# A nanobody against camphor resistance protein CrcB

The binder covers one face of a helix in camphor resistance protein CrcB from Hyphomicrobiales, along with a neighbouring patch of nonpolar side chains bordered by lysines. The target sequence may represent one domain of the protein.

Target sequence: MICLTGVRAMAADGLITVRSSYAAKETMERLEAEVKAKGLTVFARVDHTAGAAAVGLRLRPTDLLIFGNAKGGTPLMQAAQTISIDLPLKAMVWQDESGAAWLSYNDPAWLAKRHGLGSDVQPTVDALSGALRALAKAAAGIP

Starting nanobody, 113 residues: DVQLQASGGGSVQAGGSLRLSCVASQNLSRFDTVGWYRQVPGSQRERVALIYDDDTEYAGSVEGRFTISRDNAKNSIYLQMNNLKPEDSAVYYCRAGDFGQYWGQGTQVTVSS

Numbering runs sequentially along each chain, with no antibody scheme applied. All structures and binding outcomes here are computational estimates, and none has been measured.

The target helix presents Pro123, Asp126 and Ala127 at one end and Arg133 and Lys137 at the other, with Leu40, Asn69 and Lys71 lying alongside. Each design is made from, and compared with, the template, meaning the best sequence so far.

## The helix face and the patch beside it

L50K replaces the binder's CDR2 Leu50, which rests against target Asp126. Predicted binding is much weaker, and the starting sequence remains the template. No reliable pose emerges. Lysine could in principle pair with the aspartate, but this spot may need leucine's compact, nonpolar shape more than an opposite charge.

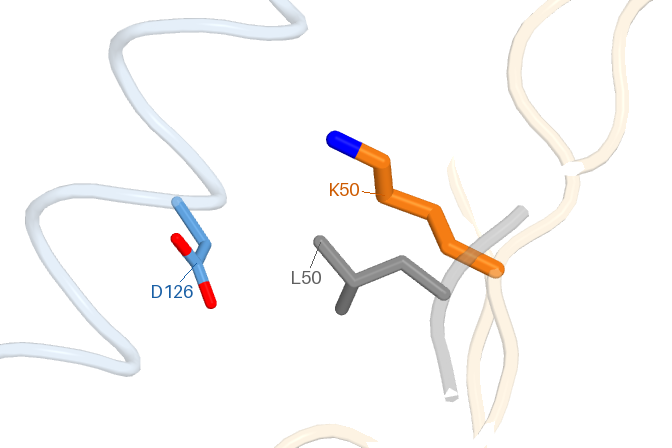
L50K beside target Asp126, with the old side chain in gray, the new one in orange and target residues in blue. Only one of the repeated predictions is pictured each time, with dashes for its possible hydrogen bonds; the description keeps to bonds found in a majority of the models.

F99T changes the binder's CDR3 Phe99, whose ring lies against target Leu40, Asn69, Gly72 and Leu128. The swap is predicted to weaken binding and is dropped. The model cannot place the binder with confidence, plausibly because a small, polar threonine leaves much of this patch uncovered.

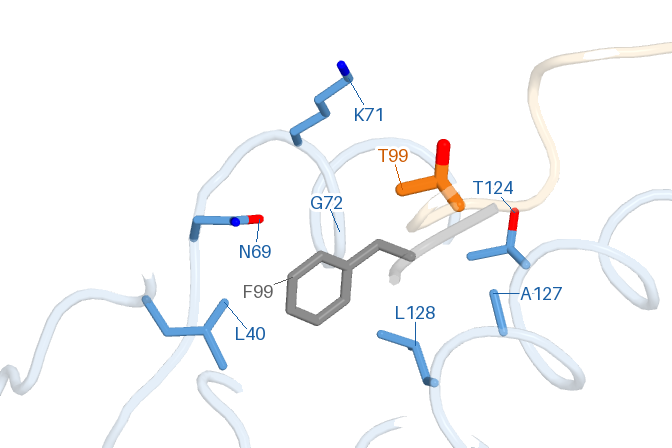
F99T among target Leu40, Asn69, Gly72 and Leu128.

L50F puts an aromatic ring where the binder's leucine meets target Asp126. Predicted binding is sharply reduced, so Leu50 stays. Again the pose is uncertain. Taken with the lysine result, this suggests that being nonpolar is not enough and that leucine's size and shape matter.

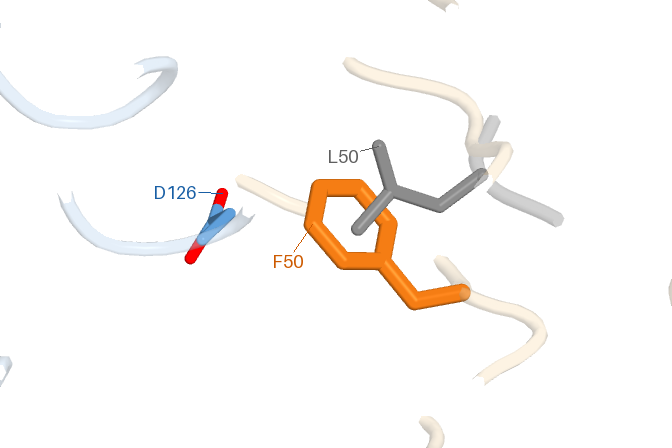
L50F next to target Asp126.

F99P substitutes proline for the binder ring that touches target Leu40, Asn69, Gly72 and Leu128. This is predicted to weaken binding greatly, and the template is kept. No dependable complex is obtained. Proline has little reach and restricts the backbone, so it may both vacate the patch and distort CDR3.

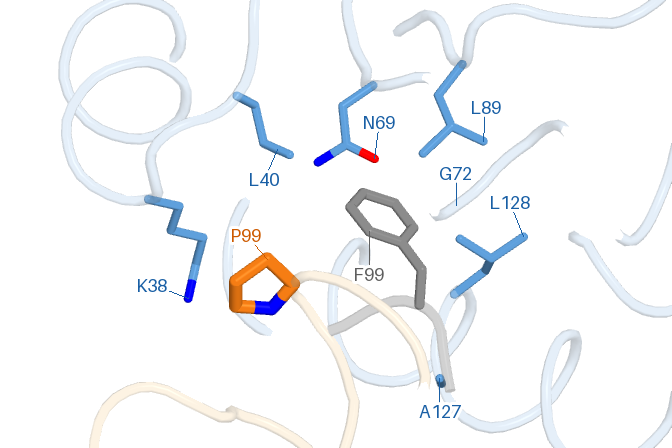
F99P laid onto the earlier design's pose, near target Leu40, Asn69, Gly72 and Leu128.

## Along the helix from Pro123

R95D reverses the charge at the base of the binder's CDR3, where Arg95 leans on target Pro123. Predicted binding is improved, and this design becomes the template. Asp95 only grazes the proline. Meanwhile, binder Phe99 gives up its packing on target Asn69, Gly72 and Leu128, meets Lys38 and forms a backbone hydrogen bond with Gly72. Binder Asp55 also packs against target Arg133. The benefit may be indirect, with the shorter side chain letting CDR3 resettle.

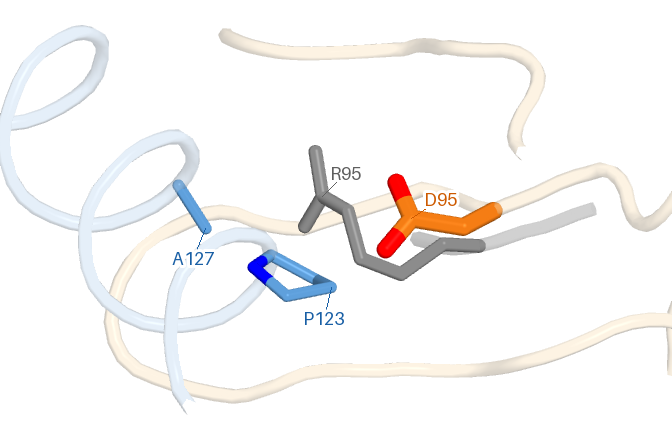
R95D near target Pro123 and Ala127.

Y52M alters the binder's CDR2 Tyr52, which in the template lies on target Gly130 and Arg133. Predicted binding is stronger, and Met52 is carried forward. Methionine contacts target Asp126, Ser129 and Gly130, while binder Asp55 loses its packing on Arg133. A flexible, unbranched chain probably follows the small residues of this helix face more closely than a rigid ring can.

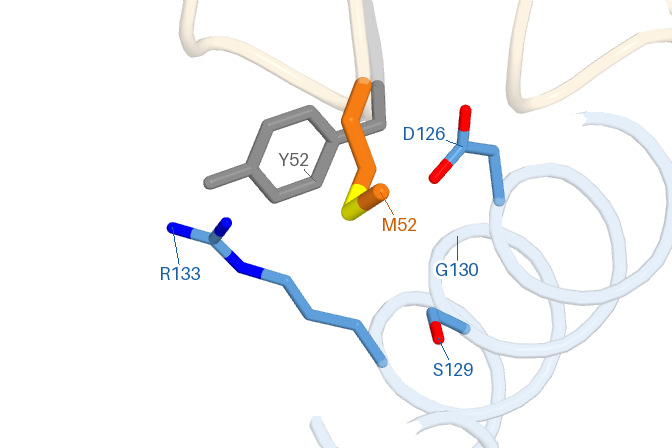
Y52M with target Asp126, Ser129, Gly130 and Arg133.

T33S removes a methyl group from the binder's CDR1 Thr33, which touches target Asp126 and Ala127 and hydrogen-bonds to the Asp126 backbone. Predicted binding is essentially unchanged, so the template keeps threonine. Serine makes only marginal contact, and binder Gln101 loses a hydrogen bond to the backbone of target Pro123. These interactions apparently contribute little overall.

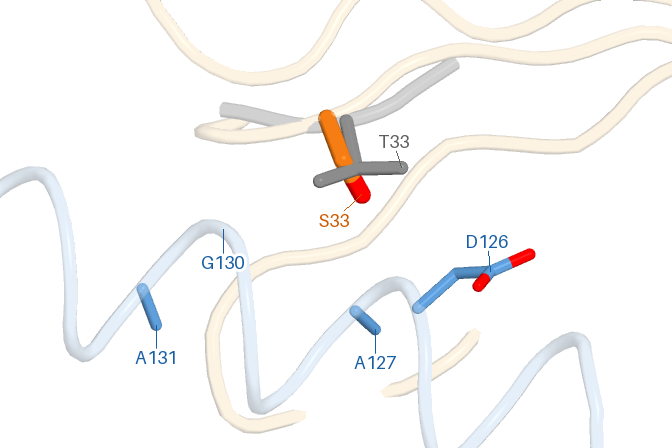
T33S facing target Asp126 and Ala127.

M52N+D54Q+G97I changes three binder residues together. Met52 lies along target Asp126, Ser129 and Gly130, Asp54 forms a salt bridge with Lys137, and Gly97 skims Ala127. Predicted binding is far weaker, and none of the swaps is kept. There is no trustworthy pose to inspect. Lost nonpolar packing, a lost charge pair or crowding by isoleucine could each contribute, and this design cannot separate them.

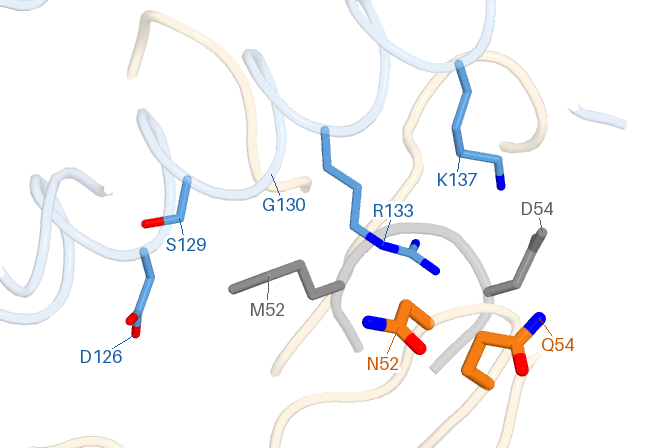
M52N and D54Q with target Asp126, Ser129, Gly130, Arg133 and Lys137.

## CDR3 around Lys71 and Ala127

Y102W enlarges the binder's Tyr102, which sits against target Lys71. Predicted binding holds about steady, and tyrosine is retained. Tryptophan touches the same lysine and nothing more, so the extra ring surface seems to find no use.

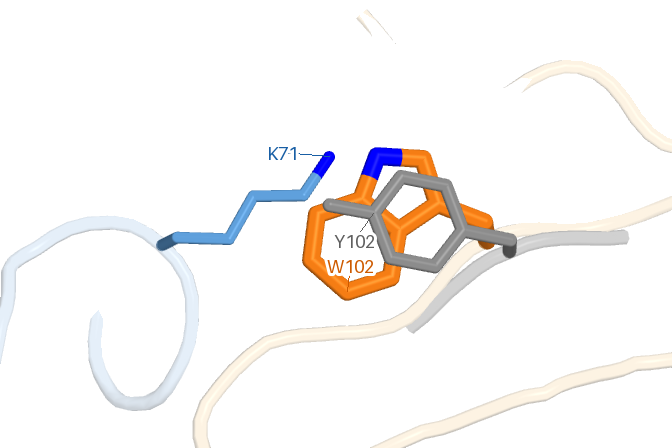
Y102W against target Lys71.

G100P replaces the binder's Gly100, which makes only faint contact with target Lys71, Gly72 and Ala127. The swap is predicted to weaken binding severely and is set aside. Proline packs on Lys71, and a few contacts appear elsewhere, including binder Phe99 with target Gly72. However, binder Asp32 leaves target Ala131, and binder Thr33 loses its packing and hydrogen bond with Asp126. Proline's constrained backbone may reshape CDR3 and disturb the neighbouring CDR1.

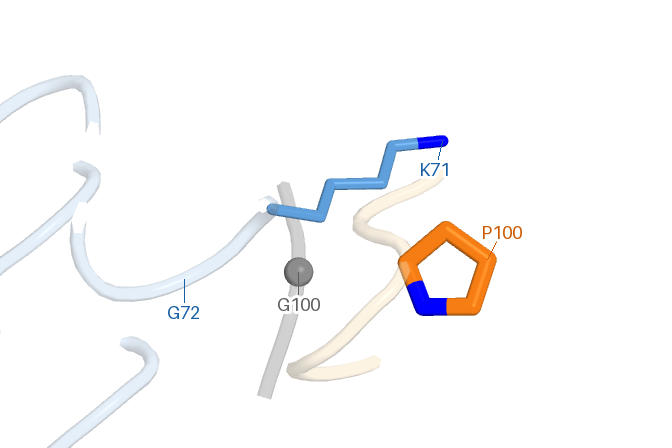
G100P beside target Lys71 and Gly72.

G100E puts glutamate in place of the same binder glycine, at the fringe of target Lys71, Gly72 and Ala127. Predicted binding is improved, making this the new template. Glu100 packs on Lys71, forms a salt bridge with it and hydrogen-bonds to target Asn69. These gains appear to outweigh the loss of three binder contacts: the Asp32 salt bridge to target Lys38, the Phe99 backbone bond to Gly72 and Tyr102's packing on Lys71. The position evidently has room for a side chain, and an acid suits the nearby lysine.

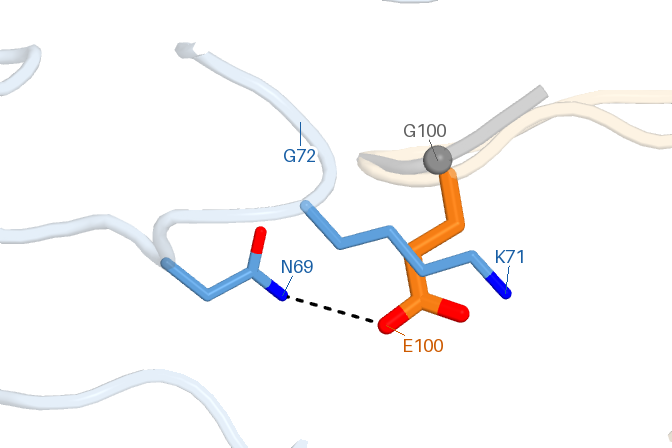
G100E with target Asn69, Lys71 and Gly72.

D98Y swaps out the binder's Asp98, which lightly brushes target Ala127, Leu128 and Ala131. Predicted binding is greatly reduced, and Asp98 remains. Tyrosine makes only glancing contact with target Lys38, Ala127 and Ala131. Binder Asp32 regains its salt bridge to Lys38, but binder Phe99 trades target Lys38 and Leu132 for Leu128. These shifts do not clearly explain so large a drop. Aspartate may help shape the loop.

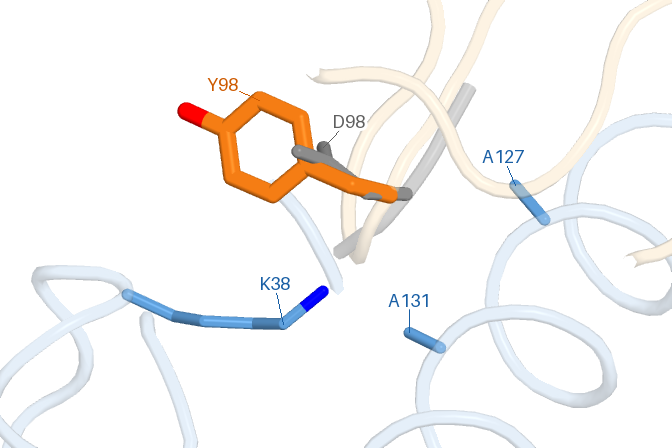
D98Y near target Lys38, Ala127 and Ala131.

## CDR1, CDR2 and the patch around Leu40

T33S+G97A+F99W combines one CDR1 swap with two in CDR3. In the template, binder Thr33 contacts target Asp126 and Ala127, Gly97 hardly reaches Ala127, and Phe99 lies against Lys38, Leu40, Leu89, Ala131 and Leu132. The combination is predicted to strengthen binding, and all three swaps enter the template.

Ser33 makes little contact, while Ala97 settles onto target Ala127. Trp99 spreads across target Leu40, Phe67, Gly68, Gly72, Leu89, Leu128, Ala131 and Leu132 and hydrogen-bonds to Asn69. Elsewhere, binder Asp32 pairs with target Lys38 again, and the framework gains contacts with target Asp120 and Gln122. Since T33S alone made little difference earlier, fuller packing by CDR3 is the likelier cause, but neither Ala97 nor Trp99 can be credited separately.

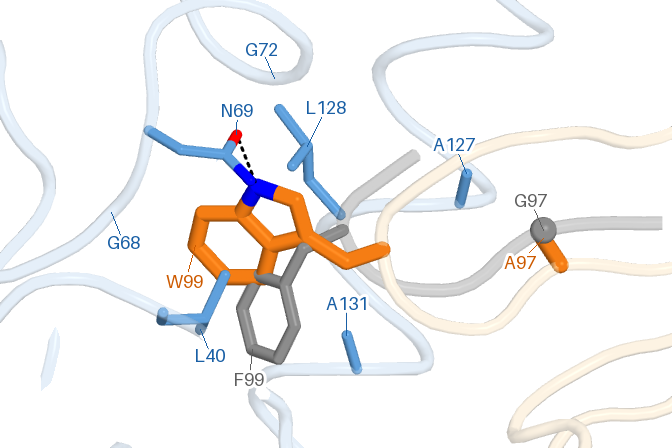
F99W and G97A among target Leu40, Gly68, Asn69, Gly72, Ala127, Leu128 and Ala131.

V34L lengthens the binder's CDR1 Val34, which has no consistent contact with the target. Predicted binding stays much the same, and valine is kept. Leucine does not engage the target either, as expected for a conservative change to a side chain that probably faces the nanobody's core.

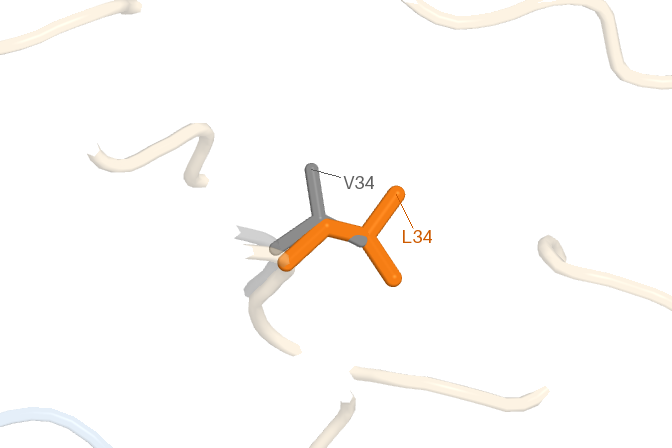
V34L, with no target residue close enough to be drawn.

M52Y+A97L+W99S acts on binder Met52, lying along target Asp126, Ser129 and Gly130; Ala97, resting on Ala127; and Trp99, covering the patch around Leu40 and Leu128. Predicted binding is much weaker, so the template stands. The binder has no well-defined placement. Losing the large ring is a plausible cause, but the design also undoes Y52M and may crowd Ala127, so the effects cannot be assigned individually.

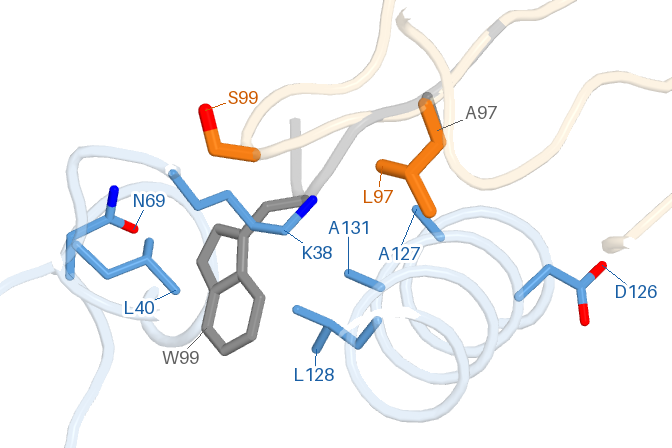
W99S and A97L laid onto the earlier design's pose, near target Leu40, Asn69, Ala127, Leu128 and Ala131.

D53G removes the side chain of the binder's CDR2 Asp53, a salt-bridge partner of target Lys137. Predicted binding is about the same, and Asp53 stays. Glycine only just reaches target Arg133. That arginine gains a backbone hydrogen bond with binder Met52 but loses packing from binder Asp55. The salt bridge may be worth little at this edge of the interface, or the new bond may compensate.

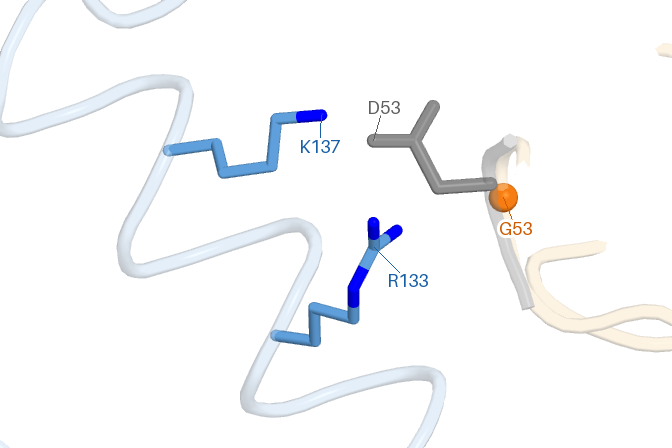
D53G near target Arg133 and Lys137.

W99I exchanges the binder's tryptophan, with its broad contact around target Leu40 and Leu128 and its hydrogen bond to Asn69, for isoleucine. Predicted binding is reduced, and Trp99 is retained. Isoleucine reaches only target Leu40, Leu128 and Ala131, and binder Arg47 loses its backbone hydrogen bond with target Gln122. As with the other small replacements here, the patch seems underfilled without a large aromatic ring.

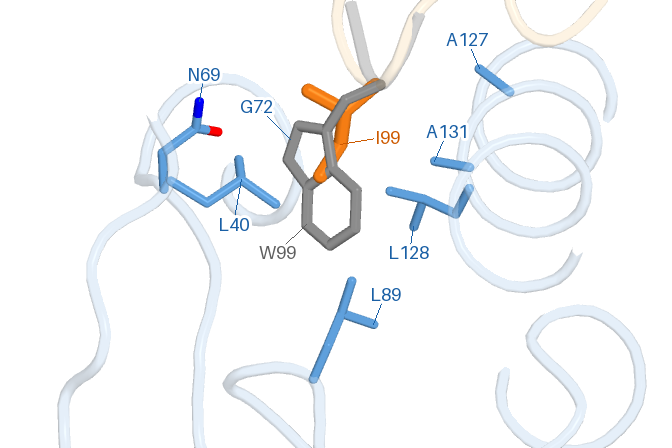
W99I among target Leu40, Asn69, Leu89, Leu128 and Ala131.

## The whole interface

The best design carries T33S+Y52M+R95D+G97A+F99W+G100E. Its predicted binding is far stronger than that of the starting nanobody, and its interface is modelled with confidence.

Its sequence: DVQLQASGGGSVQAGGSLRLSCVASQNLSRFDSVGWYRQVPGSQRERVALIMDDDTEYAGSVEGRFTISRDNAKNSIYLQMNNLKPEDSAVYYCDAADWEQYWGQGTQVTVSS

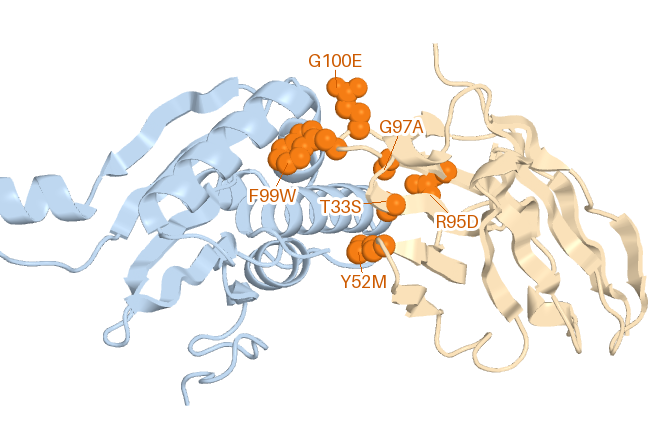
The final complex, with the target in pale blue, the binder in pale orange and side chains that differ from the start as orange spheres.

## What this target wants

The predictions favor a large aromatic at binder position 99 to fill the patch around target Leu40, Leu89, Leu128 and Leu132, with tryptophan also reaching Asn69. Next to it, they favor glutamate at 100 to pair with target Lys71.

Along the target helix, they favor leucine at binder position 50 against Asp126, methionine at 52 over Ser129 and Gly130, and aspartate over arginine at 95. Alanine at 97 fits against target Ala127, though it is tested only in combination.

Binder Tyr37, Arg47 and Trp103 hold the helix around target Pro123 and Asp126, while binder Asp32 and Asp55 pair with target Lys38 and Arg133. None of these is varied, so their importance is inferred from contacts alone. Binder positions 33, 34, 53 and 102 tolerate the single swaps tried.

The predictions argue against lysine or phenylalanine at binder position 50, smaller nonaromatic residues at 99, proline at 100 and tyrosine at 98. Bulky side chains at 97 are also suspect, although they appear only alongside other swaps.